# Side-chain substitutions in a minibinder against a flavin reductase-like protein

The target was a flavin reductase-like domain-containing protein from Candidatus Woesearchaeota.

Target sequence: MSVVLTCRGNLKVFGVDKEKDLAVVVDFHSFASRNPLQYAVFLKKFSSAVDIIRNSNCFAINFAYIKGLPEEFDEFEKTECEKLDCPRLKGSDSWLECEVKHELDLGDYVLFVGSVLFES

Starting binder sequence: MKITKEEAKKMLKNKKAYKELLKKIKSTEDLKEIQDLLGEILEDEPEILEILIKKHDKYDNSDLSPEEFLNEAFEIVSEYLKK

Predicted complex (target, then binder):
């Protein structure tokens, strides 16, 4: 089952800095700890989300039914997280707000493990 | 990977050369270095830079691999350099 990761932060593309809200469908994810509560996500290493999260140190996990991946996620309906400066999906009432604790380069994926600072 | 702006310009004018350059991209650092060089090459061409940035925005959730995306970017810059 896939979830939607949302993040906000600086992204440098072709040497140009810009601020971006991004939504990414994540296939590989799991709770990593129940006490303290932590969540793990595996992102493709070339995804812009990796760069954004490295700069913001936070992300949100939205538990929502996914009917397919639109080409431009920055045009989806979004709203704000409760605790973190990070977007979340407007239509989801189940989400986690995470602050990065661990990062590991694995090859074609990067693992982020975040402390859950807010659970809906 | 460390290549100069002028080396990159030469490589981008030759399809075989820039396809070999794509094969050297193994890390996100390699990708960023190539993107930075393209930005330097296009520093006086903001319209072309905007086209590339818009294509990058569509890439993040597309079926395109980083190699496929950069090949499209290289084709655009190659045409510019032939002028």
């Amino acid at each position: 089952m896939s979830v939607v990761l949302t993040c906000r932060g600086n992204l440098k593309v072709f040497g140009v800095d810009k601020e971006k809200d991004l939504a990414v469908v994540v296939d590989f994810h799991s709770f990593a700890s129940r006490n303290p509560l932590q969540y793990a996500v595996f992102l493709k290493k070339f995804s812009s989300a990796v760069d954004i999260i490295r700069n913001s140190n936070c992300f949100a996990i939205n538990f929502a039914y996914i009917k397919g991946l639109p080409e431009e996620f920055d045009e989806f309906e979004k709203t704000e997280c409760e605790k973190l400066d990070c977007p979340r999906l407007k239509g989801s009432d189940s989400w986690l707000e995470c602050e990065v604790k661990h990062e590991l380069d694995l090859g074609d994926y990067v693992l982020f493990v975040g402390s859950v600072l807010f659970e809906s | 990977m460390k290549i100069t702006k002028e080396e990159a310009k030469k490589m981008l004018k030759n399809k075989k050369a820039y396809k070999e350059l794509l094969k050297k991209i193994k890390s996100t650092e390699d990708l960023k270095e190539i993107q930075d060089l393209l930005g330097e090459i296009l520093e006086d061409e903001p319209e072309i830079l905007e086209i590339l940035i818009k294509k990058h925005d569509k890439y993040d959730n597309s079926d395109l691999s980083p190699e496929e995306f950069l090949n499209e970017a290289f084709e655009i810059v190659s045409e510019y350099l032939k002028k």

All structures and binding effects described here were computed, and none was measured.

## 1. Leu49 to Glu, Lys58 to Ser

Binder Leu49 grazed target Phe14, while Lys58 made no lasting contact. With Glu and Ser in their places, the mutant ranked far below the starting design and could not be positioned reliably. A carboxylate beside the aromatic ring may have been unfavorable, although the substitutions were not separated.

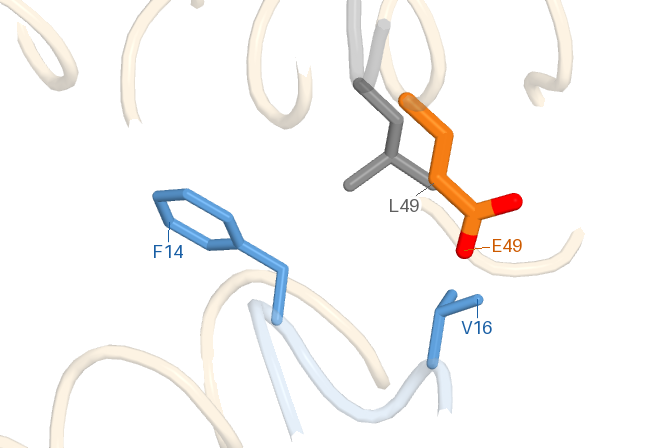
Leu49 to Glu near target Phe14 and Val16, with the old side chain gray, the new one orange and target residues blue. The close-ups each come from a single predicted structure, whose polar contacts are dashed; the text goes by what most predictions agree on, which may be fewer bonds.

## 2. Pro66 to Leu

Binder Pro66, in helix 5, rested against target Phe46. Substituting Leu left the ranking essentially unchanged, and the starting design remained the current lead. Leucine also packed on Phe46, suggesting that either nonpolar residue could serve. Elsewhere, new hydrogen bonds may have offset lost salt bridges.

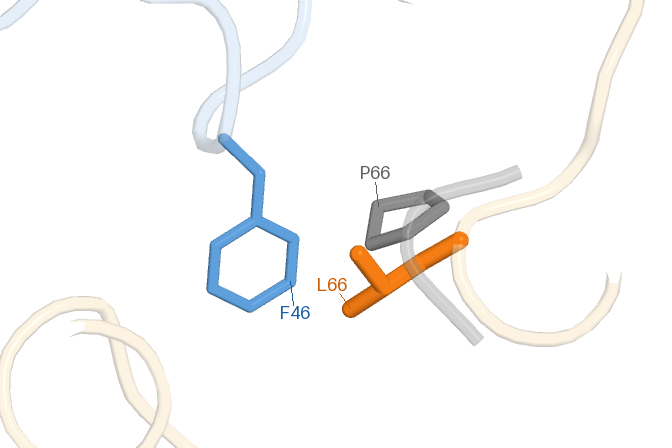
Pro66 to Leu beside target Phe46.

## 3. Leu38 to Val, Leu49 to Glu

Binder Leu38, which packed against target Phe14 from helix 3, became Val, and Leu49, at the ring's margin, again became Glu. This mutant was a poorer predicted binder, with no dependable placement. Glu49 was common to both unplaced mutants and thus suspect, though the shorter valine could also have uncovered the ring.

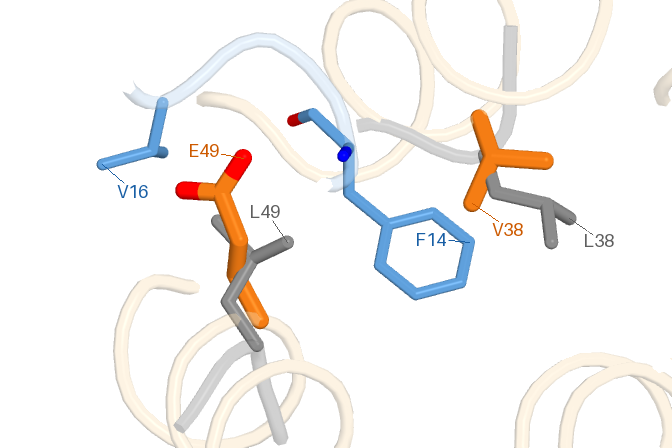
Leu38 to Val and Leu49 to Glu near target Phe14 and Val16.

## 4. Asp30 to Glu, Lys32 to His

In helix 3, binder Asp30 had no persistent partner, whereas Lys32 formed a salt bridge with target Asp51 and a hydrogen bond to the target Lys12 backbone. With Glu30 and His32, the modelled interface improved, and this mutant became the current lead. His32 hydrogen-bonded to Asp51, Glu30 remained free, and binder Leu49 settled against target Phe14. A salt bridge at position 32 thus seemed dispensable, but neither substitution could be credited alone.

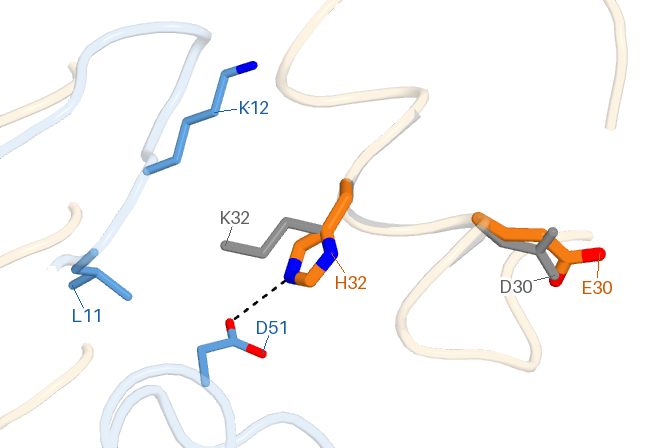
Lys32 to His and Asp30 to Glu, with target Leu11, Lys12 and Asp51.

## 5. Glu45 to Lys, Lys55 to Leu

Neither binder Glu45, in a loop, nor Lys55, in helix 4, steadily touched the target. The mutant carrying Lys45 and Leu55 ranked higher and took over as the current lead. Both new residues also stayed off the interface. Binder Gln35 gained a hydrogen bond to the target Phe14 backbone, but Leu49 lost its packing and binder Asp57 and Asp60 approached acidic target residues. The contacts offered no clear explanation.

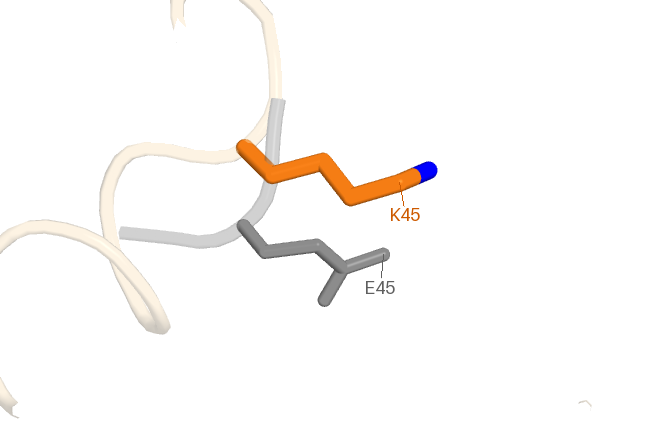
Glu45 to Lys, with no target residue near enough to draw.

## 6. Asp36 to Glu, Pro66 to Glu

Binder Asp36 hydrogen-bonded to the backbone of target Gly15, and Pro66 lay against target Phe46. Changing both to Glu gave a much poorer predicted binder. Glu36 only brushed target Lys12, Phe14 and Gly15, and Glu66 scarcely reached Phe46. Either the lost hydrogen bond or a charge beside the ring could have been responsible.

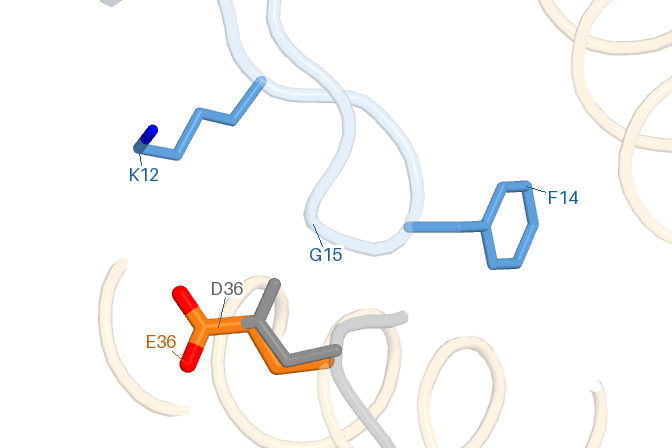
Asp36 to Glu near target Lys12, Phe14 and Gly15.

## 7. Lys26 to Trp, Phe69 to Trp

Binder Lys26 hydrogen-bonded through its backbone to target Lys45, and Phe69 packed on target Phe14. With Trp at both positions, the mutant was expected to be a weaker binder. Both interactions persisted, but binder Ala73 lost its packing on Phe14. The larger ring at position 69 may have crowded this site, although Trp26 could have contributed.

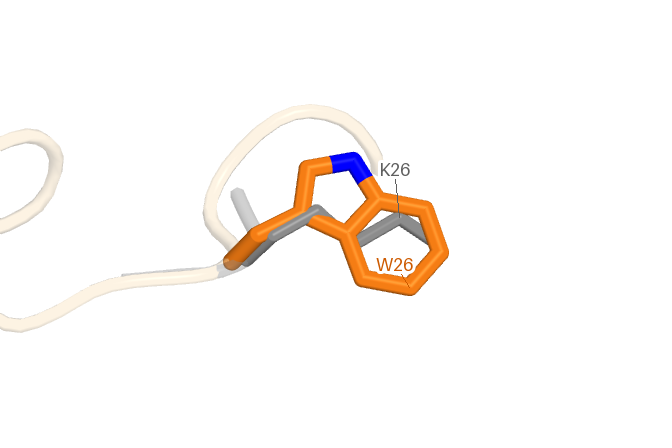
Lys26 to Trp, with no target residue within drawing range.

## 8. Ser65 to Asn, Ala73 to Val

Binder Ser65 occupied a loop without a regular target partner, while Ala73 in helix 5 packed against target Phe14. The Asn65 and Val73 mutant ranked about level with the current lead and was not retained. Asn65 found no partner, and Val73 only skimmed Phe14, so added bulk apparently offered little.

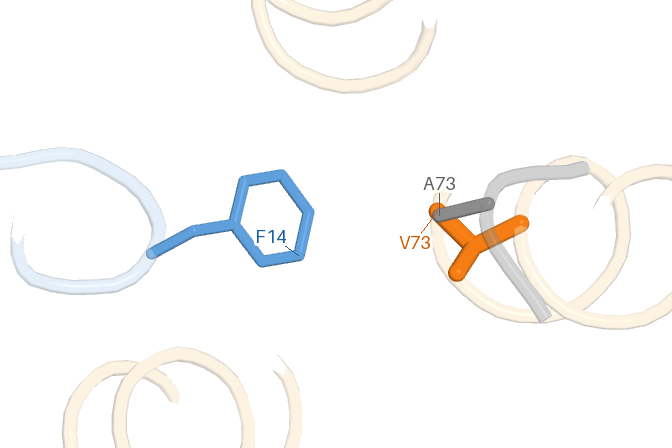
Ala73 to Val beside target Phe14.

## 9. Lys26 to His, Pro66 to Ser

Binder Lys26, bonded through its backbone to target Lys45, became His, and Pro66, against target Phe46, became Ser. The modelled interface deteriorated sharply. His26 kept the backbone bond and Ser66 still met Phe46, but binder Thr28 stopped packing on both target residues. Because Leu had been tolerated at position 66, polarity there was a plausible cause, though His26 was not excluded.

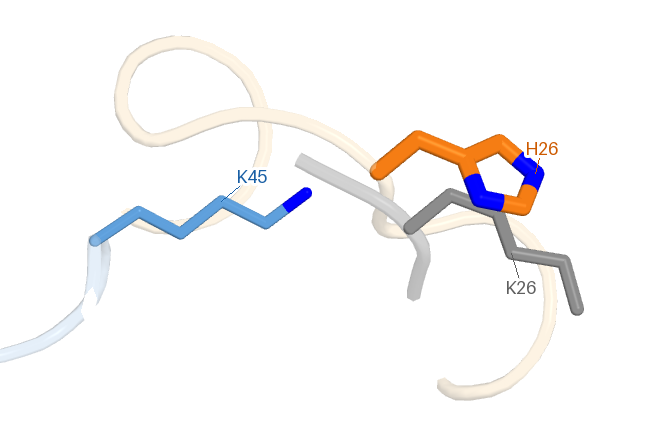
Lys26 to His beside target Lys45.

## 10. Ala73 to Ser

Binder Ala73, which contacted target Phe14, was changed to Ser. The result was a better predicted binder and became the current lead. Ser73 made only marginal contact with the ring, while binder Leu49 regained its packing there and Ser62 hydrogen-bonded to the target Glu72 backbone. The benefit was probably indirect, perhaps through a small adjustment of the helices.

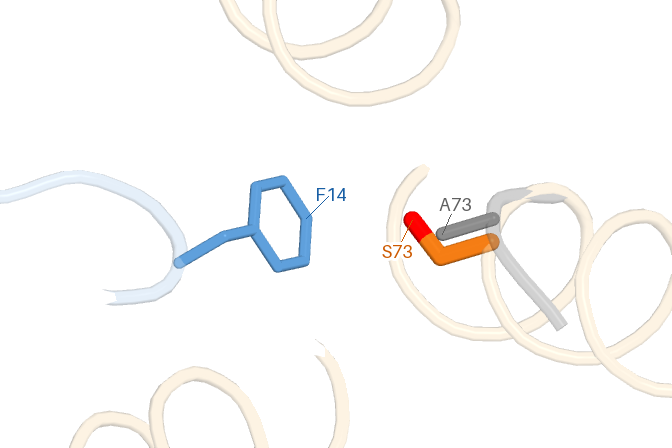
Ala73 to Ser next to target Phe14.

## 11. Asn61 to His

Binder Asn61, at the end of helix 4, hydrogen-bonded to both the backbone and side chain of target Asp74. Replacing it with His ranked far lower. Histidine packed on Asp74 and still bonded to its side chain, but the backbone bond disappeared, as did that between binder Gln35 and target Phe14. The compact amide apparently suited this loop better than a ring.

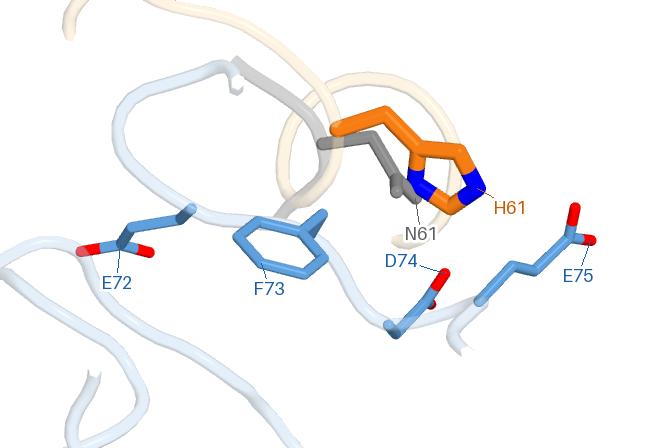
Asn61 to His beside target Glu72, Phe73, Asp74 and Glu75.

## 12. Gly39 to Leu, Ser62 to Ile

Binder Gly39 lay at the fringe of target Phe14, and Ser62 hydrogen-bonded to the target Glu72 backbone. With Leu39 and Ile62, the mutant was expected to be a much weaker binder, and no reliable complex emerged. Leucine may have lacked room, and isoleucine had no hydroxyl to offer the acidic loop; either could have mattered.

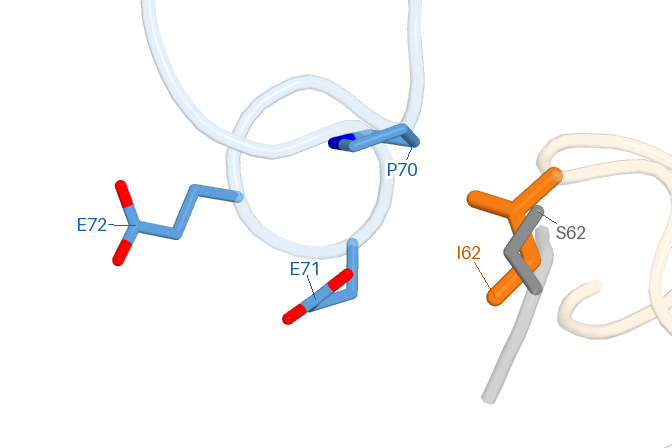
Ser62 to Ile near target Pro70, Glu71 and Glu72.

## 13. Asn61 to Thr, Ser73 to Thr

Binder Asn61, hydrogen-bonded to target Asp74, and Ser73, at the edge of target Phe14, both became Thr. This mutant fell far below the current lead. Thr73 packed on Phe14, but Thr61 merely grazed target Glu72 and Asp74, and binder Asp60 lost its backbone bond to target Phe73. Given the His61 result, losing the amide seemed the likelier cause.

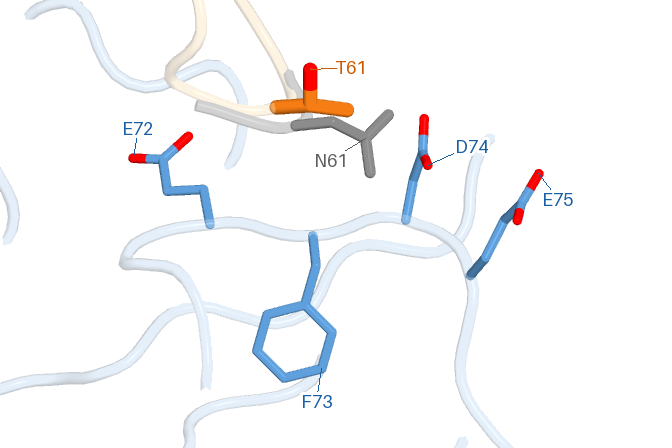
Asn61 to Thr alongside target Glu72, Phe73, Asp74 and Glu75.

## 14. Leu31 to Val

Binder Leu31 packed against target Phe46 from helix 3. Shortening it to Val produced a much poorer predicted binder. Valine still reached Phe46, but binder Asp60 and Ser62 lost their bonds to the backbone of target Phe73 and Glu72, respectively. Leucine's length may have helped seat the binder against both loops.

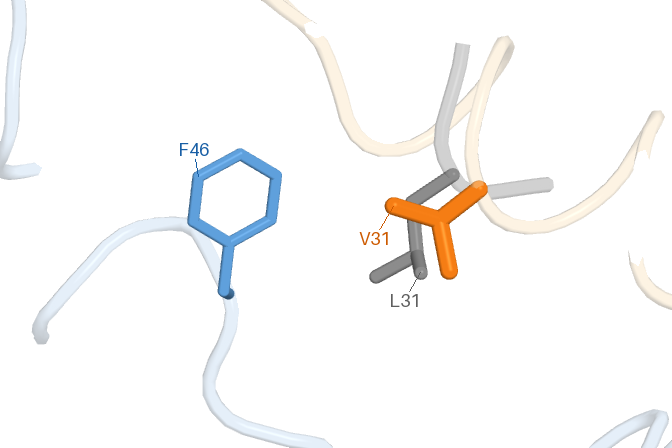
Leu31 to Val beside target Phe46.

## 15. Leu52 to Trp, Ile53 to Ala

In helix 4, binder Leu52 packed on target Phe14 and Ile53 on target Val16. With Trp52 and Ala53, the modelled interface deteriorated greatly. The binder shifted: Trp52 still met Phe14, but Ala53 lost Val16, binder His56 left target Val13, and binder Asp57 lost its salt bridge to target Lys18. Excess bulk at one position and too little at the next may both have contributed.

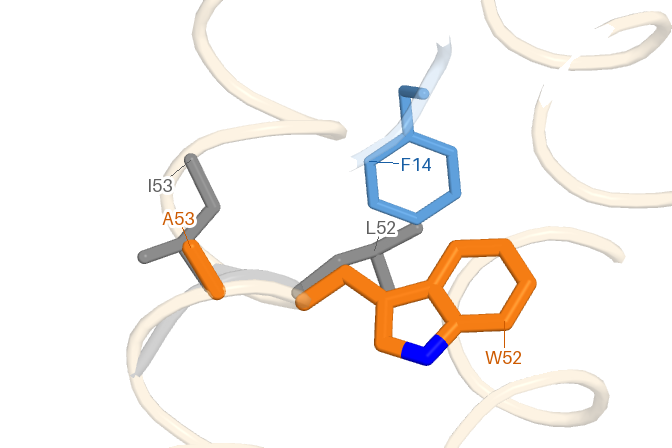
Ile53 to Ala and Leu52 to Trp near target Phe14, with the old binder superimposed on the new pose.

## 16. Leu52 to Ala

Binder Leu52, against target Phe14, was trimmed to Ala. The mutant ranked much lower, and the binder again moved. Ala52 and binder Ile53 now packed on Phe14, while binder Gln35 and Tyr59 lost their bonds to the backbone of target Phe14 and Phe46, respectively. Together with the Trp52 mutant, this suggested that leucine's intermediate size set the fit.

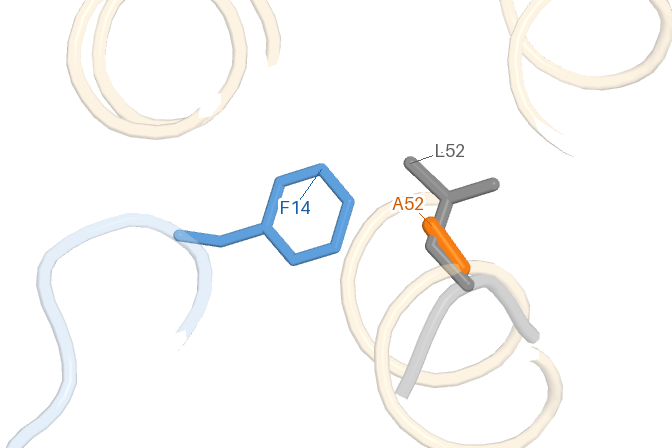
Leu52 to Ala near target Phe14, with the old binder overlaid on the new pose.

## The final design and the target's preferences

Mutant 10 was the best overall, ranking far above the start with a confidently modelled interface. It carried Asp30 to Glu, Lys32 to His, Glu45 to Lys, Lys55 to Leu and Ala73 to Ser.

Final binder sequence: MKITKEEAKKMLKNKKAYKELLKKIKSTEELHEIQDLLGEILEDKPEILEILIKLHDKYDNSDLSPEEFLNESFEIVSEYLKK

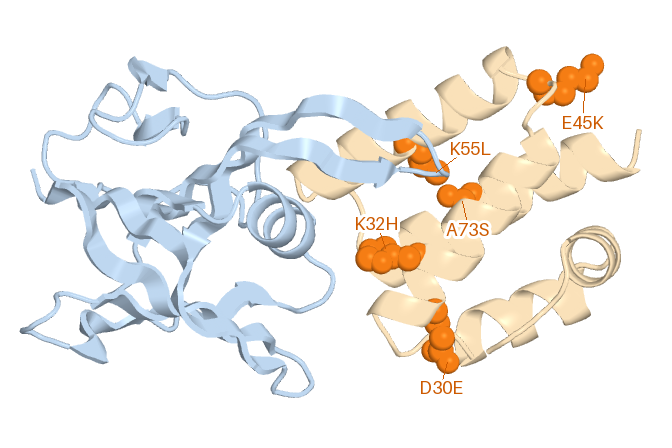
The final complex, with the target pale blue, the binder pale orange and side chains differing from the start as orange spheres.

The predictions favored closely fitted nonpolar side chains around two target loop phenylalanines. Binder Leu38, Leu49, Leu52 and Phe69 surrounded Phe14, with small Ser73 at the margin, while binder Leu31 and Pro66 (or Leu) covered Phe46. Binder Ile53 and His56 extended the packing to target Val16 and Val13.

Polar partners were favored around this core: binder Gln35 and Tyr59 for the backbones of those phenylalanines, His32 for target Asp51, and Asp57 and Asp60 for the basic patch of target Lys18 and Lys20. The acidic target loop from Glu72 to Asp74 suited compact hydrogen-bonding residues, binder Ser62 and especially Asn61.

Single substitutions argued against shortening binder Leu31 or Leu52 and against His at position 61. Paired substitutions suggested, less certainly, avoiding charge at binder position 49, polar residues at 66 and extra bulk at 39, 52, 62 or 69.